Nanobody variants against a Chitinophagaceae GIY-YIG domain protein

The target was a GIY-YIG domain-containing protein from Chitinophagaceae, possibly a single domain of a longer chain. Its site was a mostly helical surface near the C-terminus, mixing aromatic, aliphatic and charged side chains.

Target sequence: MIYTVYILFAPQYNKHYTGFTTDLELRLKSHNEFGKDWTARYRPWKLIYTKEFDTKALAMAFEKWLKTGVGRDFVKTLPH

Starting binder, a 125-residue nanobody: DVQLVESGGGLVNPGGSLRLSCAASGRNASSNDMGWFRQAPGKEREFVVAISPLGFTVDAVSLEGRFTISRDNAKNTVYLQINSLRPEDTAVYYCASYEGGDSGGFTNLDESAYWGQGTLVTVSS

Computed backbone of the complex, before any changes:
Amino acid sequence: MIYTVYILFAPQYNKHYTGFTTDLELRLKSHNEFGKDWTARYRPWKLIYTKEFDTKALAMAFEKWLKTGVGRDFVKTLPH
Amino acid sequence: DVQLVESGGGLVNPGGSLRLSCAASGRNASSNDMGWFRQAPGKEREFVVAISPLGFTVDAVSLEGRFTISRDNAKNTVYLQINSLRPEDTAVYYCASYEGGDSGGFTNLDESAYWGQGTLVTVSS
């Protein structure tokens, strides 16, 4: 099973979202089209980063690390 | 407090390689996230690469994977391997130690991270 950690950017609001999923295409459609969580308020979302992991535990640990000061520095370097 | 000493900078030819070292000492040195930044003349300091205590890494995508970080926790030392050097890589390279447990490091790096004094890398043109 492949677990994808991803980062989204909402250009109109200058907001980022970090998550992980086993179905990136469906998850992106949820964020941008049919989902009803808080991310719906900030559409549209652009995918700016992905990284794949073989285990859920590694994906969760990496996602958590991206939500630290290191992650903030790293995200600034990505094409938005 | 964490103290950082960089070494390994110098003059190199385009296409060459260089390895920088950062020896860390002090409380919790091996348990912090570590990173490299650089500042070219007339430009702002920019993120290059970072490594977690467990070995996760992230790197600036614009650098095309030419910069590789590693750490030796037994020596409390991190390394930066720079390959395929280009004139635009000319900069002062800074080692940084992120304050452990602090989620707000980017907004005030001087208060949220310890920095070395930097080592100059010059790529001849």
């Amino acid at each position: 099973m492949i677990y994808t950690v991803y980062i989204l950017f909402a250009p109109q609001y200058n907001k980022h979202y970090t998550g992980f999923t086993t179905d990136l295409e469906l998850r992106l459609k949820s964020h941008n089209e049919f989902g009803k969580d808080w991310t719906a308020r900030y559409r549209p979302w652009k995918l700016i980063y992905t990284k794949e992991f073989d285990t859920k535990a590694l994906a969760m640990a990496f996602e958590k690390w991206l939500k630290t000061g290191v992650g903030r520095d790293f995200v600034k370097t990505l094409p938005h | 407090d964490v103290q950082l000493v960089e070494s390994g900078g110098g003059l190199v030819n385009p296409g060459g390689s260089l390895r920088l070292s950062c020896a860390a000492s002090g409380r919790n040195a091996s348990s912090n996230d570590m990173g490299w930044f650089r500042q070219a003349p007339g430009k702002e300091r920019e993120f290059v690469v970072a490594i977690s205590p467990l070995g996760f890494t992230v790197d600036a995508v614009s650098l095309e994977g030419r910069f590789t970080i590693s750490r030796d926790n037994a020596k409390n030392t991190v390394y930066l391997q720079i390959n395929s050097l280009r004139p635009e890589d000319t900069a002062v390279y800074y080692c940084a130690s992120y304050e452990g447990g602090d989620s707000g490091g980017f907004t005030n790096l001087d208060e949220s991270a310890y920095w070395g004094q930097g080592t100059l890398v010059t790529v001849s043109s």

Numbering ran sequentially along each chain, without an antibody scheme. All structures and effects on binding were computed from predicted interfaces, and none was measured.

At the start, the binder's CDR1 and CDR2 gathered around target W65, its framework residues F37 and F47 met target D73, and CDR3 reached target G69, V70, R72 and D73. Each variant was made from, and compared with, the current lead, initially the starting binder.

The F56V/G104L/G105S variant showed far poorer predicted binding and was dropped. F56, in CDR2, had rested against target L58, A61, F62 and W65, while both CDR3 glycines only grazed target R72. No reliable complex emerged for the variant. Valine may have been too small for that hydrophobic patch, though replacing the glycines could also have strained the loop.

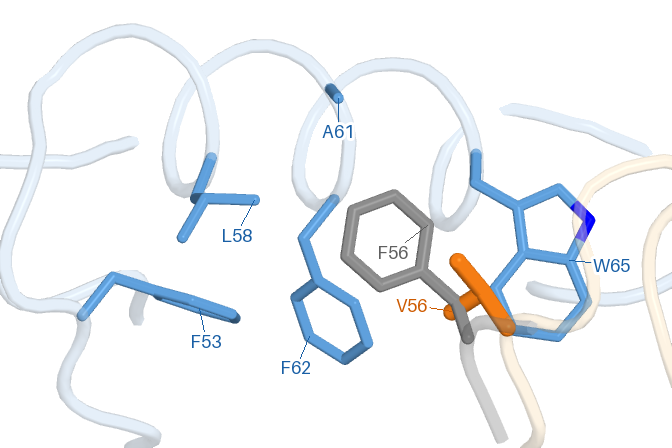
F56V beside target F53, L58, A61, F62 and W65, with the old side chain gray, the new one orange and target residues blue. Throughout, dashed lines are the polar contacts of just the one model drawn; the text follows the consensus of the predictions, so the two can differ.

A change was made to the binder: S52W/F56L/D59Y/F106Q. The predicted outcome for binding was a steep decline, and the lead stayed. In CDR2, S52 had lain against target W65 and D59 had brushed target F74 and T77; F106, in CDR3, had leaned on target R72. The variant could not be placed with confidence. Crowding by tryptophan and the loss of the ring at 56 were both plausible causes.

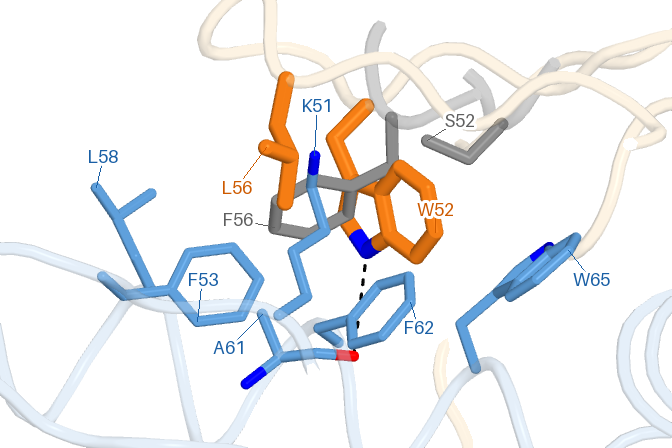
F56L and S52W with target F53, L58, A61, F62 and W65.

D33L/G104L: a much worse binder by prediction, and not kept. D33, in CDR1, had hydrogen-bonded to target W65 and touched V70, whereas G104 was peripheral. The variant had no dependable binding geometry. A leucine side chain cannot make that hydrogen bond, although the accompanying CDR3 mutation left the cause open.

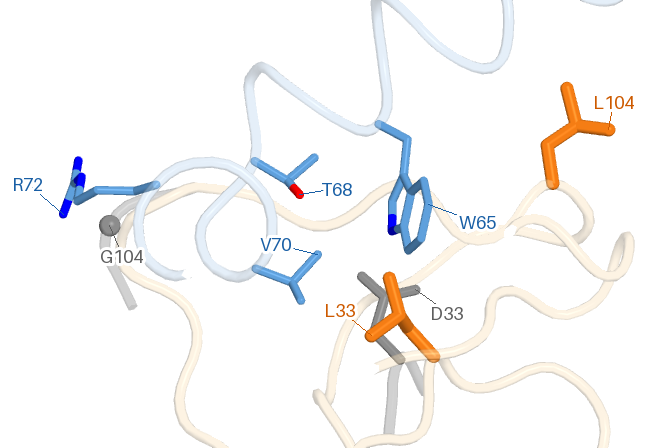
D33L and G104L with target W65, T68, V70 and R72.

The F56G variant showed far weaker predicted binding and was discarded. Glycine removed the whole side chain that had covered target L58, A61, F62 and W65, and no credible complex remained. This mutation came alone, so it pointed to F56 as an anchor, probably through burial of its ring among those nonpolar residues.

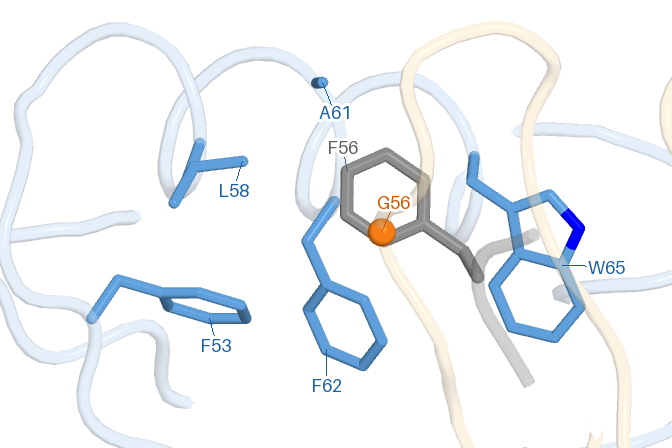
F56G with target F53, L58, A61, F62 and W65.

The binder next received F106Y. The predicted outcome was an improvement in binding, and this became the current lead. F106 had rested on target R72, while the tyrosine only skimmed it, so the contacts did not explain the gain. A ring with a polar hydroxyl may simply have suited a partly exposed CDR3 position.

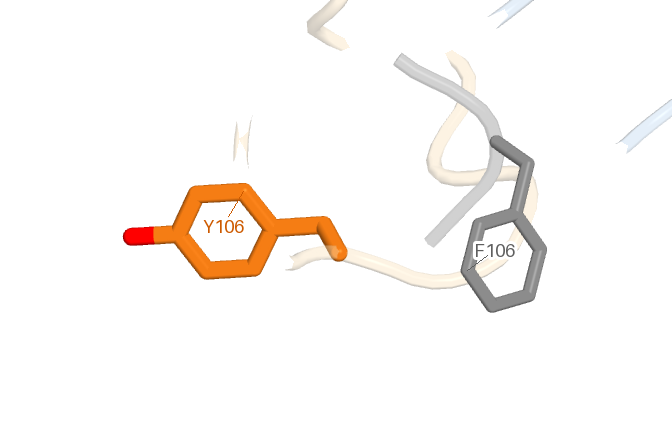
F106Y, with the old binder overlaid on the new pose and no target residue near enough to draw.

I51D/G101R: a far worse predicted binder, so the lead was unchanged. Position 51 in CDR2 only grazed target W65 with either side chain, and position 101 in CDR3 made no lasting contact. Elsewhere, F56 lost touch with target L58. Residue 51 usually points into a nanobody's core, so a charge there may have unsettled CDR2.

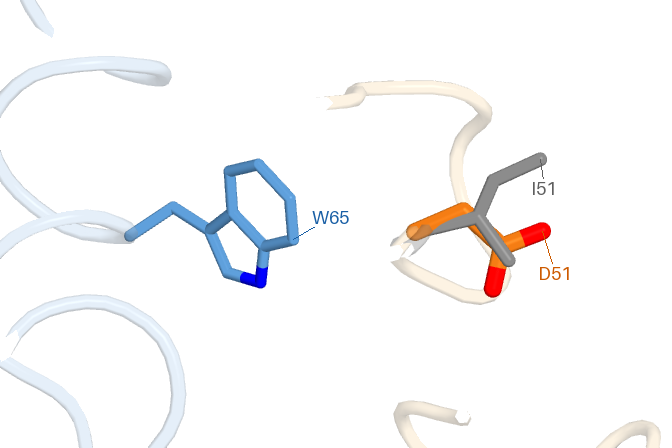
I51D near target W65.

The N28S/Y98E/G101L/D102E variant showed much poorer predicted binding and was set aside. Y98, in CDR3, had lain across target G69, V70 and D73 and hydrogen-bonded to D73. Glutamate kept none of this, and its charge would be unwelcome near an aspartate. Positions 28 and 102 stayed clear of the target, and L101 just reached target T68. Binder F37 also lost target D73, and new contacts from binder A50 and L109 did not compensate.

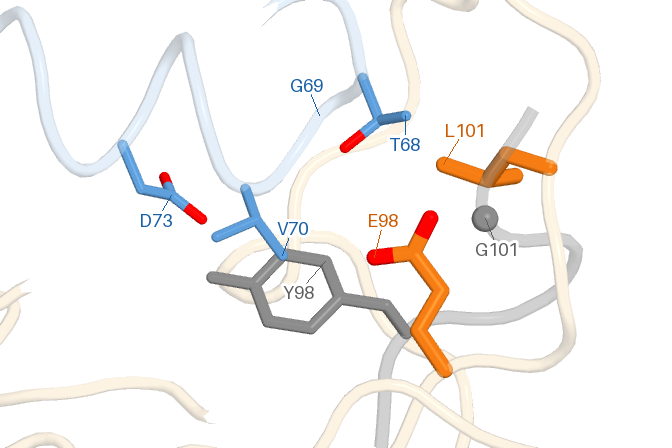
Y98E and G101L with target T68, G69, V70 and D73.

A single change was made: Y98W. The predicted outcome for binding was a decline, and tyrosine was retained. Tryptophan still met target V70 but lost G69 and D73, including the hydrogen bond. Binder A50 moved from target V70 to W65, and binder V61 gained contact with target P79. Aromatic bulk alone was apparently not enough; tyrosine's shape and hydroxyl seemed to matter.

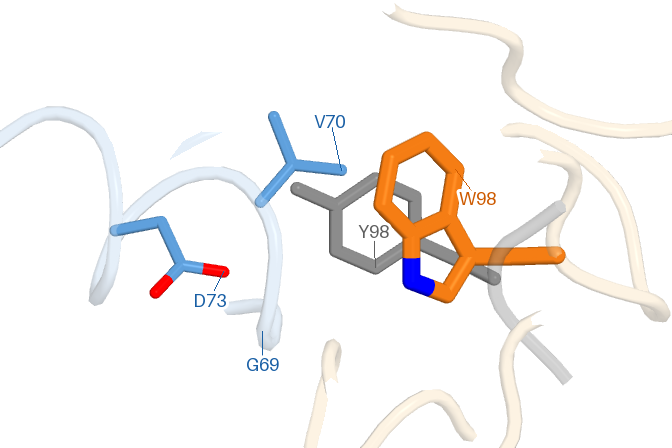
Y98W with target G69, V70 and D73.

V58F/D102Y/N108A: a much worse binder in the prediction, and not carried forward. V58, in CDR2, had nestled among target F62, W65 and F74, while neither CDR3 residue had a stable contact. The variant yielded no trustworthy pose. Phenylalanine may have overfilled the space between those rings, though it was not tested alone.

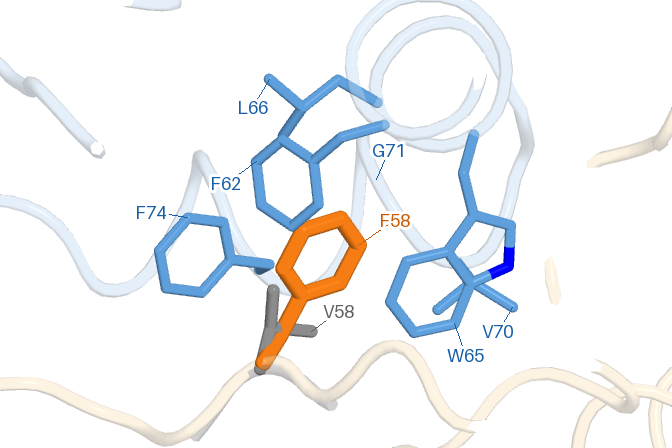
V58F with target F62, W65, V70 and F74.

The D33S/T107P/N108Y variant showed better predicted binding and became the current lead. Serine kept the hydrogen bond to target W65 while giving up aspartate's packing against W65 and V70. In CDR3, where N108 had made no consistent contact, Y108 lay against target K67 and made a backbone hydrogen bond to target R72. P107 stayed off the target but may have stiffened the loop. The gain could not be assigned to any one mutation.

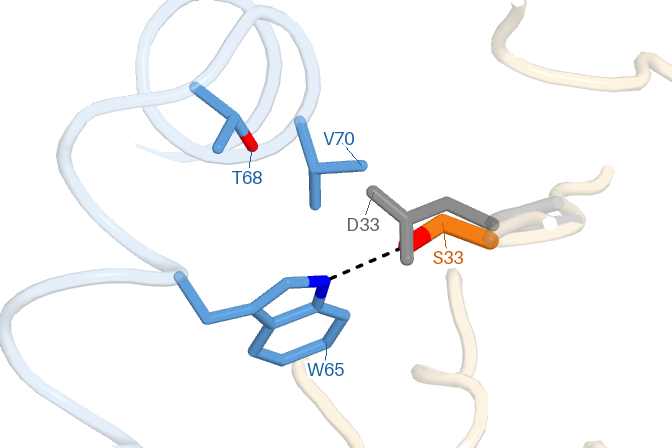
D33S with target W65, T68 and V70.

Another change was made to the binder: S52P/Y108I. The predicted result was a large decline in binding, and the lead stood. S52 had sat against target W65, and Y108 had engaged target K67 and R72. No convincing complex was found afterwards. Proline could have distorted CDR2, and branched isoleucine lacked tyrosine's reach and flat face.

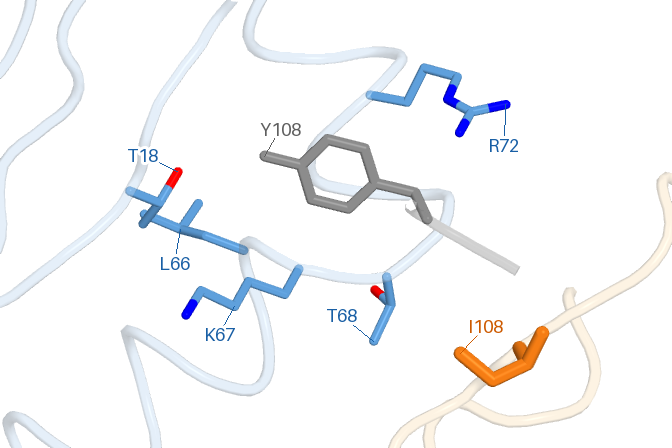
Y108I, overlaid on the earlier design's pose, with target T18, K67, T68 and R72.

S33Q/Y98I: a far poorer predicted binder, also left behind. The mutations replaced the residues that hydrogen-bonded to target W65 and D73, and the variant's placement was unreliable. Glutamine was polar but perhaps too long for position 33, while isoleucine offered neither a ring for target G69 and V70 nor a hydroxyl for D73.

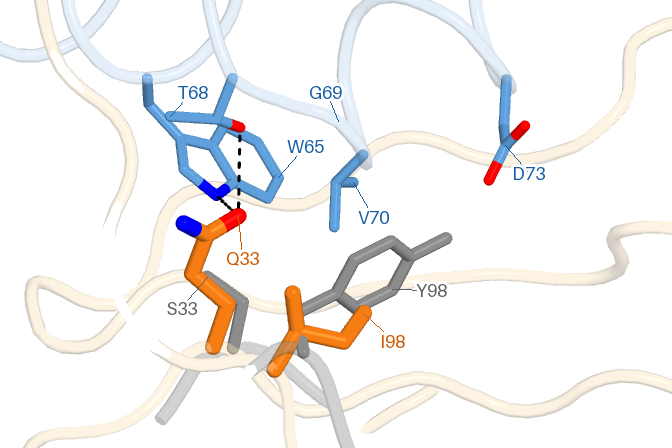
S33Q and Y98I with target W65, G69, V70 and D73.

The S33D/Y108E/E111D variant showed poorer predicted binding and was not adopted. Aspartate at 33 kept the bond to target W65 and recovered its earlier packing on W65 and V70. In CDR3, however, E108 lost the tyrosine's hold on target K67 and R72, and D111 lost glutamate's faint contact with R72. The missing tyrosine seemed the likeliest cause, since nearby positive charges did not draw the glutamate into contact.

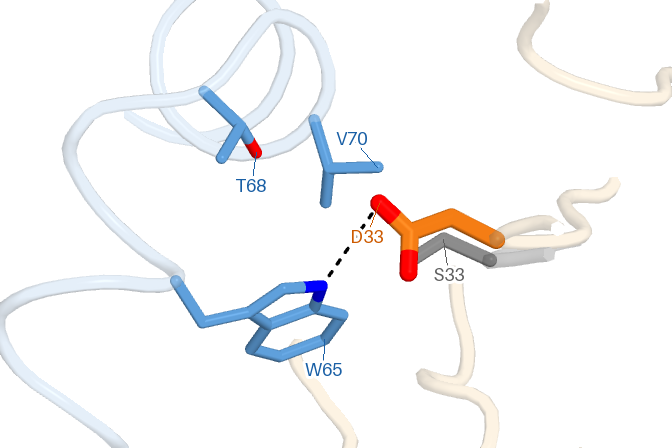
S33D with target W65, T68 and V70.

CDR3 then received L109G/E111R. The predicted outcome for binding was an improvement, and the variant took over as the current lead. Neither new residue contacted the target consistently, and the light touch of E111 on target R72 disappeared. The contacts therefore offered no explanation, although glycine may have let the loop settle differently.

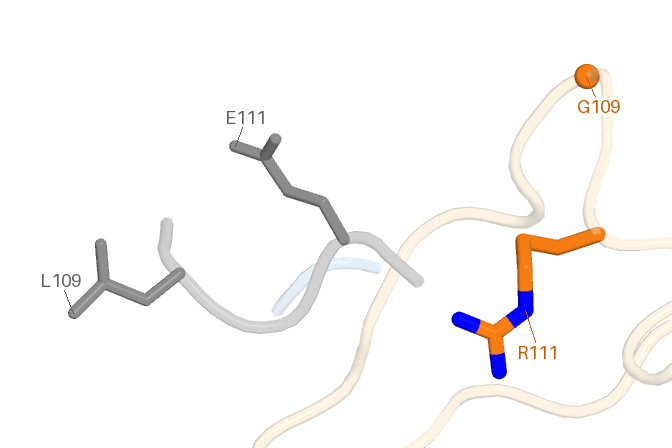
E111R and L109G, with the old binder overlaid on the new pose and no target residue near enough to draw.

S52G/D59Q/Y98S/Y106E: a much worse predicted binder, and not kept. Serine at 98 lost all of tyrosine's contacts with target G69, V70 and D73, suggesting that a hydroxyl needed the ring's reach. G52 loosened from target W65, and E106 only brushed target R72, on which Y106 had by then settled. Position 59 remained marginal. The binder shifted on the target, and its F47 lost target T77.

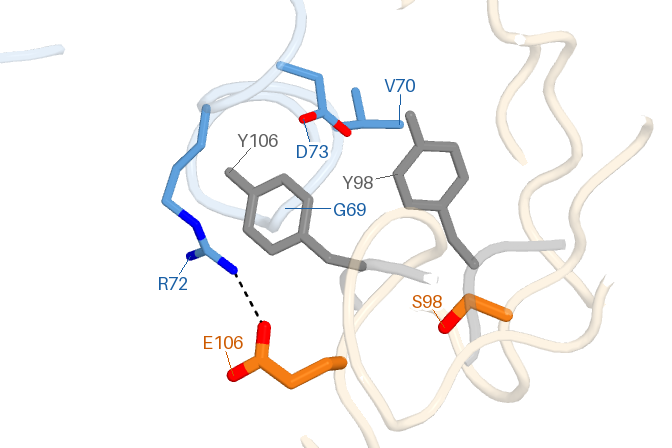
Y98S and Y106E with target G69, V70, R72 and D73.

The S33M/F56R variant showed far weaker predicted binding and was dropped. S33 had hydrogen-bonded to target W65, and F56 by now covered target F53 as well as L58, A61, F62 and W65. No reliable arrangement was obtained. Methionine is a poor hydrogen-bond partner, and arginine would have put a charge on a largely nonpolar patch.

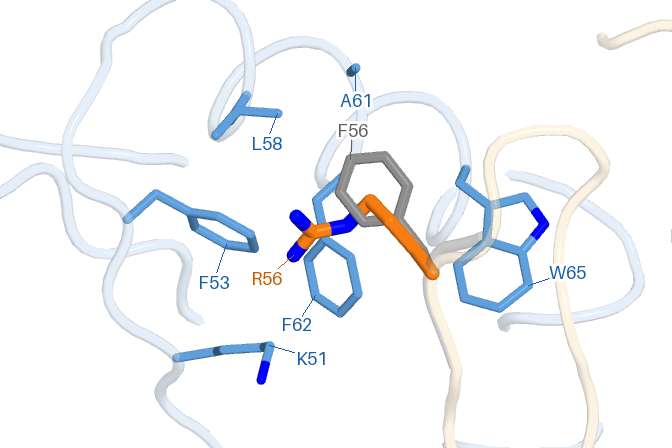
F56R, overlaid on the earlier design's pose, with target F53, L58, A61, F62 and W65.

A further change was made: A29V/D102E/G104S/R111D. The predicted outcome was improved binding, and this became the current lead. D102 had only grazed target K64 and T68, but the longer glutamate lay against K64 and K67, whose charges complemented it. D111 formed a salt bridge with target R72, where arginine had made no contact. V29, in CDR1, stayed off the target, and S104 lost glycine's faint contacts with target T68 and G69. Both acids had appeared earlier without making these contacts, so their value probably depended on the surrounding loop.

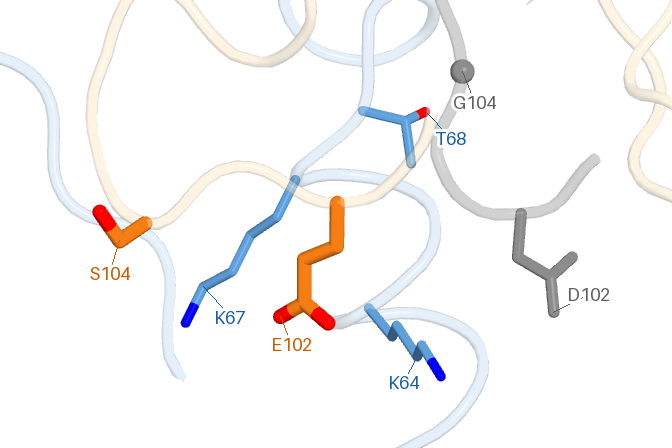
D102E and G104S, with the old binder overlaid on the new pose, beside target K64, K67 and T68.

S52M/T57V/Y108L/D111E: a far worse binder by prediction, leaving the lead in place. Y108 had come to hydrogen-bond with both the side chain and backbone of target T18, lie against K67, T68 and G71, and keep its backbone bond to R72. Leucine had no hydroxyl to offer T18. The variant also altered the salt-bridging D111, enlarged S52 beside target W65, and replaced T57, which just touched target F62 and W65. With no confident complex, these effects could not be separated.

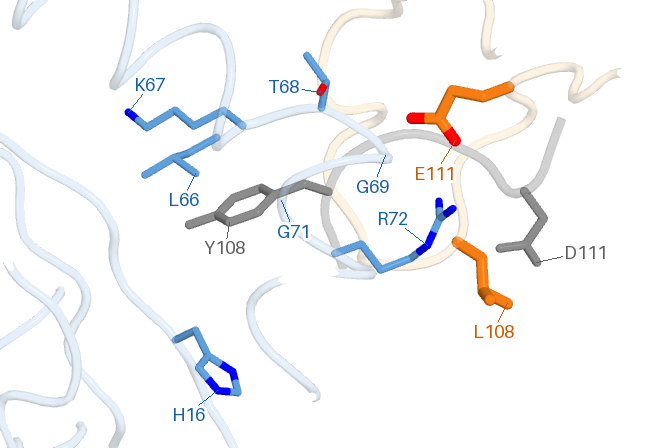
Y108L and D111E, overlaid on the earlier design's pose, with target H16, K67, T68, G71 and R72.

The best design overall carried A29V/D33S/D102E/G104S/F106Y/T107P/N108Y/L109G/E111D. It was predicted to bind far better than the starting nanobody, with a confidently modelled interface.

Final sequence: DVQLVESGGGLVNPGGSLRLSCAASGRNVSSNSMGWFRQAPGKEREFVVAISPLGFTVDAVSLEGRFTISRDNAKNTVYLQINSLRPEDTAVYYCASYEGGESSGYPYGDDSAYWGQGTLVTVSS

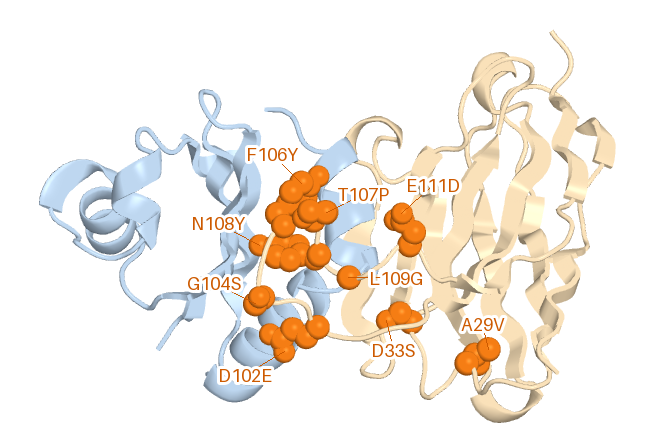
The final complex, with the target pale blue, the binder pale orange and side chains that differ from the start as orange spheres.

Taken together, the predictions favored a binder that covered the target's hydrophobic patch around F62 and W65 with phenylalanine at 56 and a compact valine at 58. Beside target W65, they favored serine at 52 and a short hydrogen-bonding residue at 33. Tyrosine at 98 suited target G69, V70 and D73, while framework F37, F47 and A60 covered target D73, F74 and T77 between them.

In the rest of CDR3, the predictions favored tyrosine at 108, reaching target T18 and K67, and acids at 102 and 111, facing target K64, K67 and R72. Binder Y106 ended up against target H16 and V75 and P107 against R72, while the backbone at 103 and 110 hydrogen-bonded to target K67 and R72, respectively.

The clearest things to avoid were removing the side chain at 56 and exchanging Y98, even for tryptophan. Longer side chains at 33, bulk at 52 or 58, a charge at 51 and any replacement of Y108 were also disfavored, though only in variants that carried other mutations.